# Shaping a minibinder for an aminoacyl-tRNA synthetase

Target sequence: MRMSDEEYFRSCVSKERHLAQLLGCHNVEEFYENAGSLWDNGRQIPKWTRDWQACGPLIAAYELAITYGQSPSDPNGKAIHIGSTVVHISDHPSKDQALMFAIVKATIAHLEHLKHRKHHQEPQASLSKA

Starting binder sequence: SIIKKLKAIVATILAILETIIYHLQQARNLVRQSPDKSEGAKELAETLSILIRKFVSIHFFYEQIQNELNRLDREEEARRNQ

Folding the sequences together gives this model.
């Protein structure tokens, strides 16, 4: 069963805070809890789960492959699959909201995976100084 | 055009508001990090918090104006391309 609208909204704001922290925003503060307005050092955190103009660029930036399939727990249920991330459409108020939530959740998972790989890369900024 | 001039003004206002919010947050951080834990210090931090919330609200209203100006600009471009 789907959580209440308020619980769903708080979950969305929580995902946005988490993504912001992974992107280096270390002083995230919320204003007007009913609006879920997140700010970090004079910069407004994008509403990634709530605004397609904010959410859409994540797909390109992280090359997210989005597929639709059946829910593992319900053969008549539909799910969105992005890598290992699975979002059950019936858990969300709409397909649009389910998709934005899935994109954000998958982006979080991608960034957490990169942190664990001990990835050795030569930064592009170093090349401009060489 | 008048729409593009208004967009530039609103963008400038939003940038100024963001700078104000940044400095208020830094000022509040300094008060909170201070060893002075007096009632005066606590009141100053709360006053700064109230100010930050007010400027965030003003920023929201200018964002709504910016969104409307962007919509009008898109409509003007659509009409010119007919």
């Amino acid at each position: 069963m789907r959580m209440s609208d308020e619980e769903y909204f708080r979950s969305c704001v929580s995902k946005e805070r988490h993504l912001a922290q992974l992107l280096g925003c270390h002083n995230v503060e919320e204003f007007y809890e009913n609006a879920g307005s997140l700010w970090d050092n004079g910069r407004q955190i994008p509403k990634w789960t709530r605004d397609w103009q904010a959410c859409g660029p994540l797909i390109a930036a992280y090359e997210l492959a989005i597929t639709y399939g059946q829910s593992p727990s319900d053969p008549n249920g539909k799910a969105i699959h992005i890598g290992s991330t699975v979002v059950h459409i019936s858990d969300h108020p709409s397909k649009d909201q389910a998709l934005m939530f899935a994109i954000v959740k998958a982006t979080i998972a991608h960034l957490e995976h990169l942190k664990h790989r001990k990835h050795h890369q030569e930064p592009q900024a170093s090349l401009s100084k060489a | 055009s008048i729409i593009k001039k208004l967009k530039a003004i609103v963008a400038t206002i939003l940038a100024i508001l963001e700078t104000i919010i940044y400095h208020l947050q830094q000022a509040r951080n300094l008060v909170r990090q201070s060893p002075d834990k007096s009632e005066g210090a606590k009141e100053l931090a709360e006053t700064l918090s109230i100010l930050i919330r007010k400027f965030v609200s003003i920023h929201f209203f200018y964002e709504q104006i910016q969104n409307e100006l962007n919509r009008l600009d898109r409509e003007e471009e659509a009409r010119r391309n007919q």

The target is an aminoacyl-tRNA synthetase from Burkholderiales, or possibly one domain of it. Its site combines strand residues E29, F31, S37 and W39 with loop residues Y32, A35, N41, G42, R43, Q44 and K47. The 82-residue binder meets it with two helices.

Every structure here is computed, and every gain, loss or tie in binding is an estimate rather than a measurement. Each design is made from the best one so far, called the parent, and compared with it.

## Around the target's aromatic residues

Design 1. Will the target be bound less tightly after R to L at position 53 and E to N at position 63?

Result: Yes, far less tightly, by prediction. In the parent, binder R53 lies against target F31 and Y32, its backbone hydrogen-bonding to the latter, while binder E63 grazes target Q44. The new design cannot be placed reliably, and neither substitution can be blamed alone.

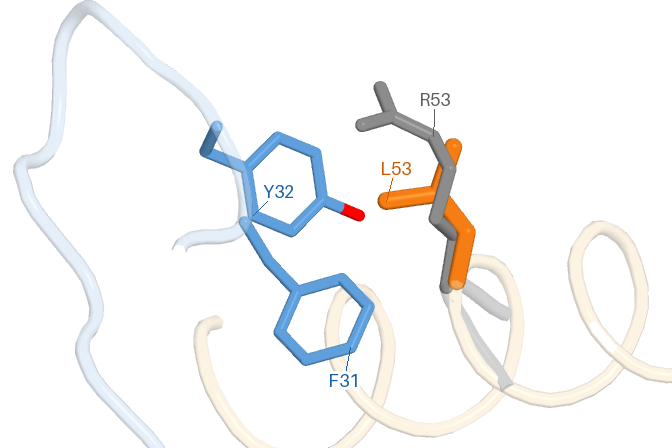
R to L at position 53 near target F31 and Y32, with the old side chain gray, the new one orange and target residues blue. Here and below, any dashes link polar atoms that lie close in one sampled model; some don't hold up in repeat predictions, and the text doesn't count them.

Design 2. Do K to I at position 54 and E to Y at position 63 compromise binding relative to the parent?

Result: Yes, predicted binding suffers greatly. Binder K54 and E63 only brush target Y32 and Q44, respectively, yet no dependable binding arrangement emerges once they are replaced. Such faint contacts do not explain the loss.

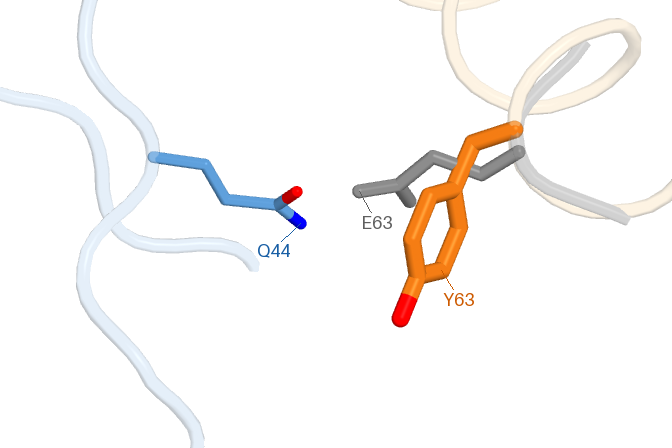
E to Y at position 63, overlaid on the parent's pose, near target Q44.

Design 3. Would you expect H to F at position 59 to destabilise the complex?

Result: Yes, it is likely to be strongly destabilised. Binder H59 rests against target W39, whereas the phenylalanine version finds no convincing fit. This spot may need histidine's smaller size or its polarity.

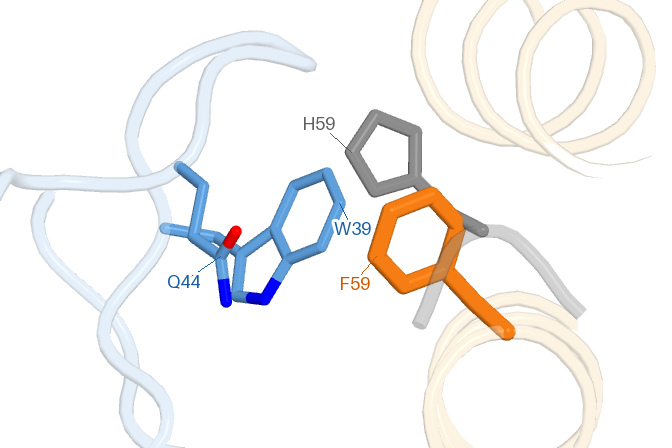
H to F at position 59, with target W39 and Q44.

Design 4. Do I to M at position 21 and S to E at position 57 help or harm binding?

Result: They harm predicted binding severely, so the starting design remains the parent. Binder I21 originally meets target W39, and binder S57 meets target Y32; afterwards the binder's placement is uncertain. Either longer side chain might crowd these rings.

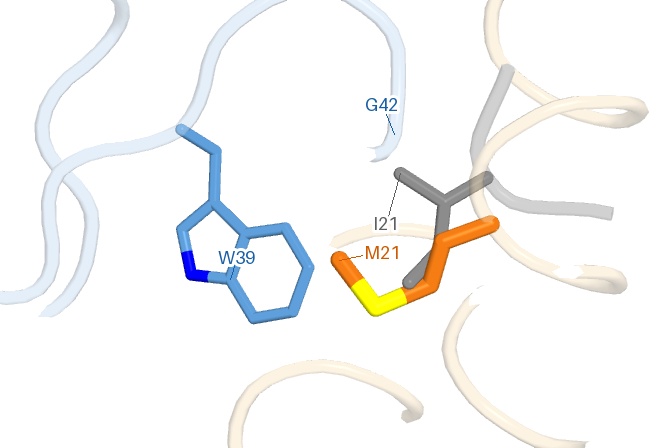
I to M at position 21, with target W39 and G42.

## The target's N41 loop and nearby side chains

Design 5. Will the target be bound less tightly after Q to H at position 25?

Result: No, tighter binding is predicted, and this becomes the parent. Binder Q25 hydrogen-bonds to the backbone of target N41 and G42. Histidine instead lies against both and reaches target F31, suggesting that a ring usefully bridges loop and strand.

Nearby, binder Y22 shifts from target N41 to G42 and R43, binder Q26 redirects its hydrogen bond to the backbone of target N41, and binder E18 leaves target W39.

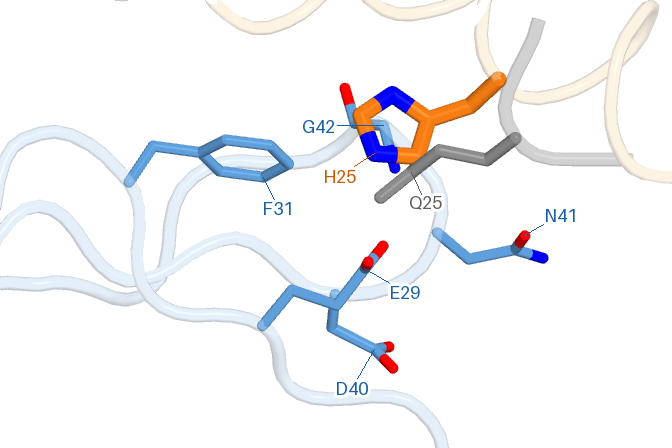
Q to H at position 25, with target E29, F31, D40, N41 and G42.

Design 6. Do R to Y at position 53 and F to Y at position 61 compromise binding?

Result: No, predicted binding roughly matches the parent, which is retained. Binder position 53 trades contact with target F31 for Y32. Binder position 61 goes from skimming target Y32 to nestling against it with a hydrogen bond. These gains may simply offset the lost contact.

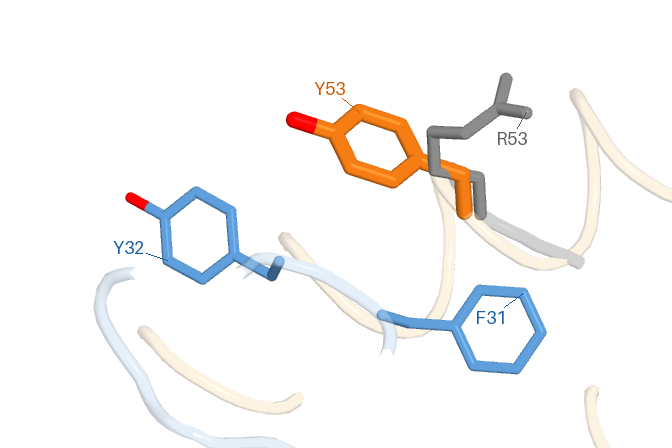
R to Y at position 53, with target F31 and Y32.

Design 7. Would you expect I to N at position 21 and R to H at position 28 to destabilise the complex?

Result: Yes, its computed stability falls sharply. Binder N21 still meets target W39, though a polar amide probably suits that ring less than isoleucine does. Binder position 28 loses its salt bridge to target E29, and binder H25 loses touch with target F31. Either substitution could be responsible.

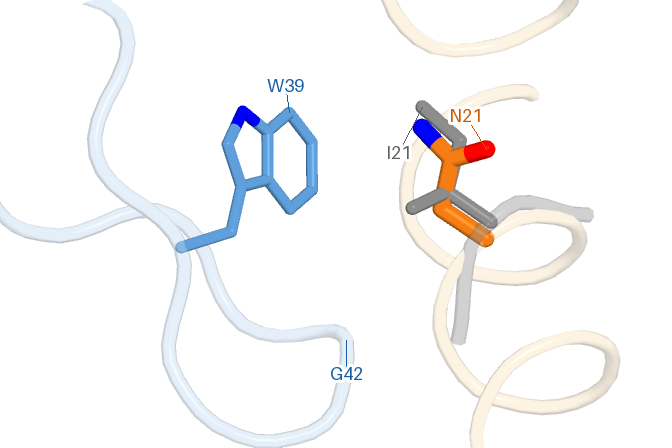
I to N at position 21, with target W39 and G42.

Design 8. Do Y to W at position 22 and H to F at position 25 help or harm binding?

Result: They help predicted binding, and both carry forward. The partners are unchanged: binder W22 covers target G42 and R43, and binder F25 sits against target F31, N41 and G42. A broader ring at 22 or a more hydrophobic one at 25 may bury this surface better, but their contributions cannot be separated.

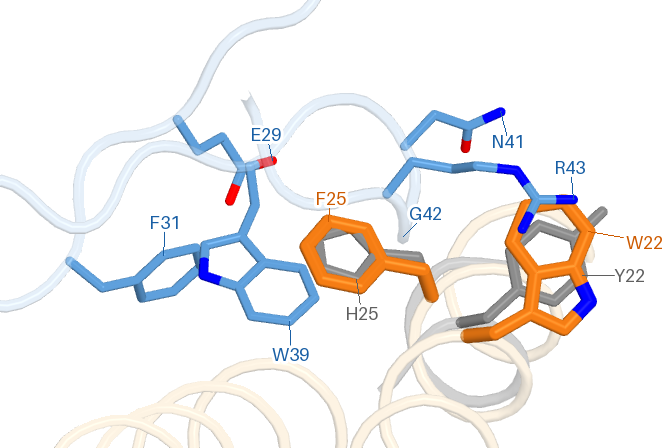
Y to W at position 22 and H to F at position 25, with target E29, F31, W39, N41, G42 and R43.

Design 9. Will the target be bound less tightly after I to W at position 21 and F to N at position 25?

Result: Yes, much weaker binding is expected. The parent sets I21 against target W39 and F25 against target F31, N41 and G42, while this design has no trustworthy placement. Excess bulk at 21, loss of the ring at 25, or both could account for it.

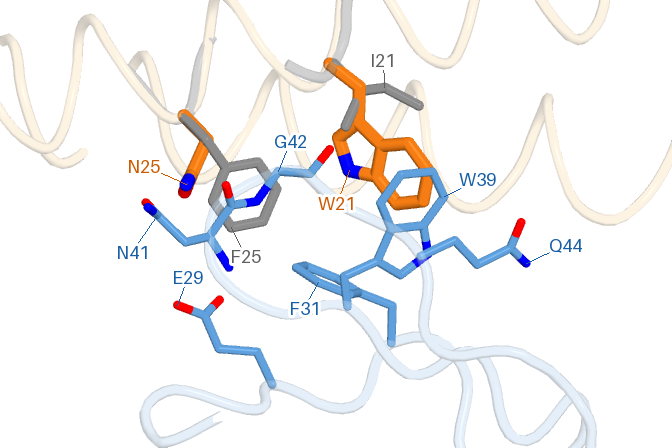
I to W at position 21 and F to N at position 25, overlaid on the parent's pose, with target E29, F31, W39, N41, G42 and Q44.

## Around target F31

Design 10. Do R to I at position 32 and I to R at position 52 compromise binding?

Result: Yes, modelled binding is far poorer. Binder position 32 loses its light touch on target E29. Binder position 52 exchanges contact with target F31 for a salt bridge to target E29 and a hydrogen bond to the backbone of target N41.

Binder R53 also pairs with target E29, and binder I21 reaches target G42. However, binder F25, Q26 and R28 lose their respective links to target F31, N41 and E29. The new polar contacts appear to displace more useful interactions.

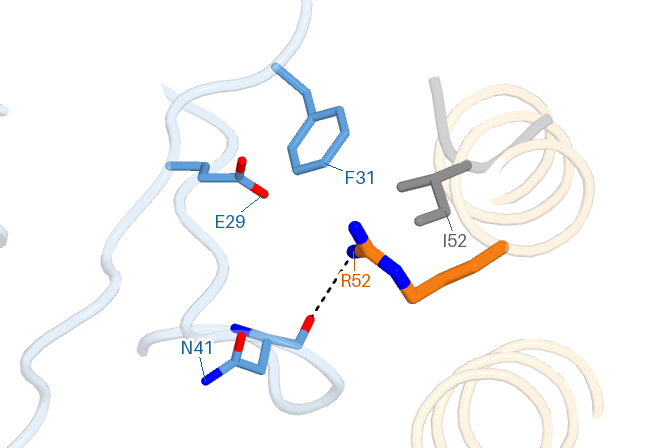
I to R at position 52, with target E29, F31 and N41.

Design 11. Would you expect R to I at position 53 to destabilise the complex?

Result: No, predicted stability stays about the same, and the parent is kept. Both side chains lean on target F31, suggesting that arginine contributes here through its hydrocarbon portion more than its charge.

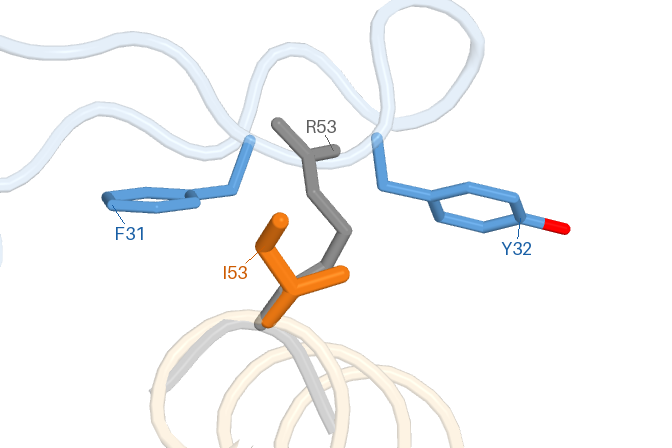
R to I at position 53, with target F31 and Y32.

Design 12. Do V to M at position 56 and F to V at position 61 help or harm binding?

Result: They greatly harm predicted binding. Binder M56 touches target F31 and W39 just as valine does, and binder position 61 loses only a glancing contact with target Y32. Methionine may fit awkwardly, but the contacts leave the size of the loss unexplained.

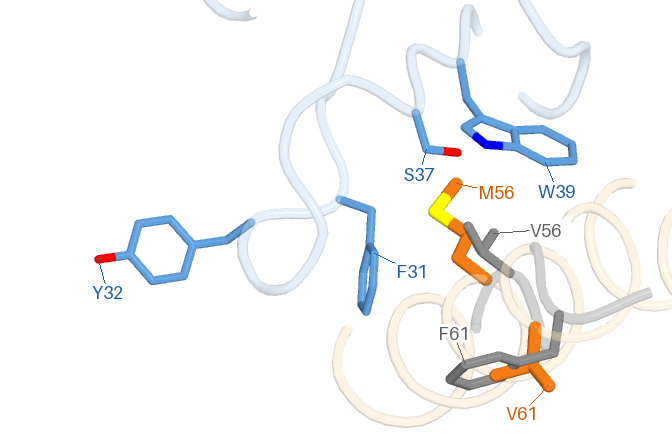
V to M at position 56 and F to V at position 61, with target F31, Y32, S37 and W39.

Design 13. Will the target be bound less tightly after F to Q at position 25?

Result: Yes, far less tightly in the model. Without binder F25 spanning target F31, N41 and G42, no reliable complex emerges, which argues for a ring here. The starting design does dock with glutamine, so its effect may depend on whether binder position 22 is tyrosine or tryptophan.

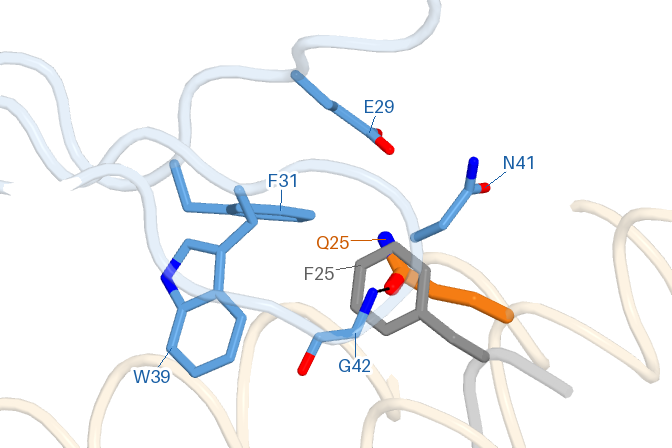
F to Q at position 25, with target E29, F31, W39, N41 and G42.

## Beside target Y32 and E29

Design 14. Does S to G at position 57 compromise binding?

Result: No, it is a predicted improvement and becomes the parent. Serine and glycine both make only marginal contact with target Y32. With glycine, however, binder R53 and V56 settle against that tyrosine, and the R53 backbone hydrogen-bonds to it. Removing a side chain seems to let its neighbours approach.

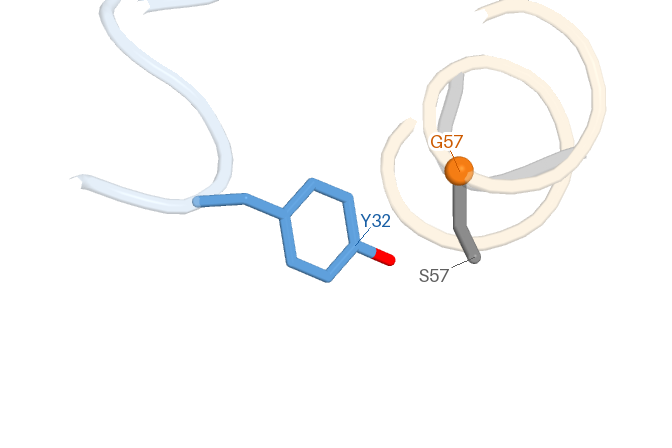
S to G at position 57, with target Y32.

Design 15. Would you expect R to Y at position 28 and N to S at position 29 to destabilise the complex?

Result: Yes, a large destabilisation is predicted. Binder R28 forms a salt bridge with target E29, and binder N29 hydrogen-bonds to target N41; neither replacement keeps a lasting contact. Binder F25 also leaves target F31, and binder Q26 loses its bond to the backbone of target N41. The original pair may hold the first helix in position.

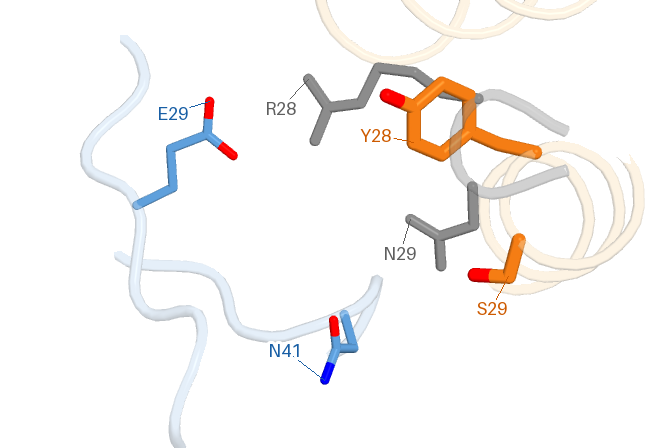
R to Y at position 28 and N to S at position 29, with target E29 and N41.

Design 16. Does V to L at position 56 help or harm binding?

Result: It harms predicted binding and is not kept. Leucine preserves valine's contacts with target F31 and W39 but loses target Y32, while binder R53 parts from target F31. The larger side chain may prop the helix away.

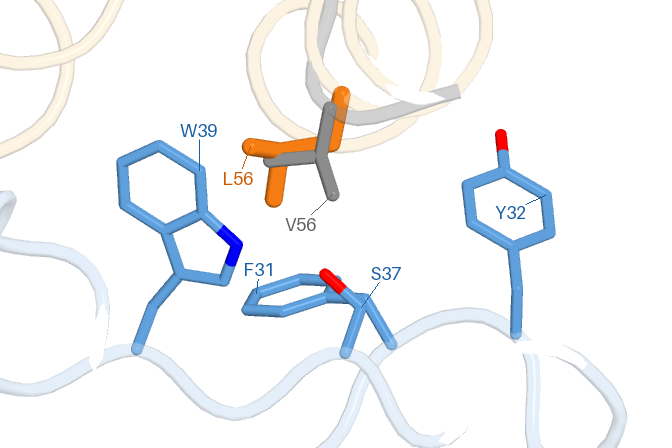
V to L at position 56, with target F31, Y32, S37 and W39.

## The whole interface

Design 14 is the best overall, with far better predicted binding than the start. It carries Y to W at position 22, Q to F at position 25 (by way of H), and S to G at position 57.

Final binder sequence: SIIKKLKAIVATILAILETIIWHLFQARNLVRQSPDKSEGAKELAETLSILIRKFVGIHFFYEQIQNELNRLDREEEARRNQ

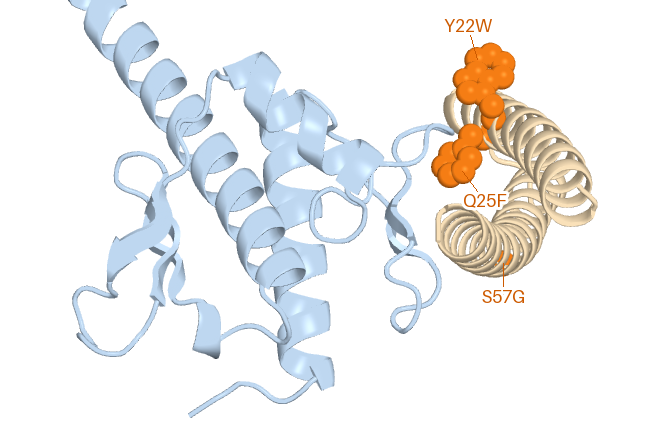
The final complex, with the target pale blue, the binder pale orange and side chains that differ from the start as orange spheres.

On the binder's first helix, the predictions favor a ring at 25 bridging target F31 and the N41 loop, best seen as phenylalanine paired with tryptophan at 22. They also favor keeping binder I21 against target W39, binder R28 opposite target E29 and binder N29 beside target N41, although that evidence comes from paired substitutions.

On the second helix, they favor a close fit to the target's aromatic residues: valine at 56, glycine at 57, histidine at 59 and probably isoleucine at 52. Position 53 accepts arginine or isoleucine against target F31. They discourage enlarging 56 or 59, removing the ring at 25, and trading hydrophobic contact with target F31 for extra salt bridges.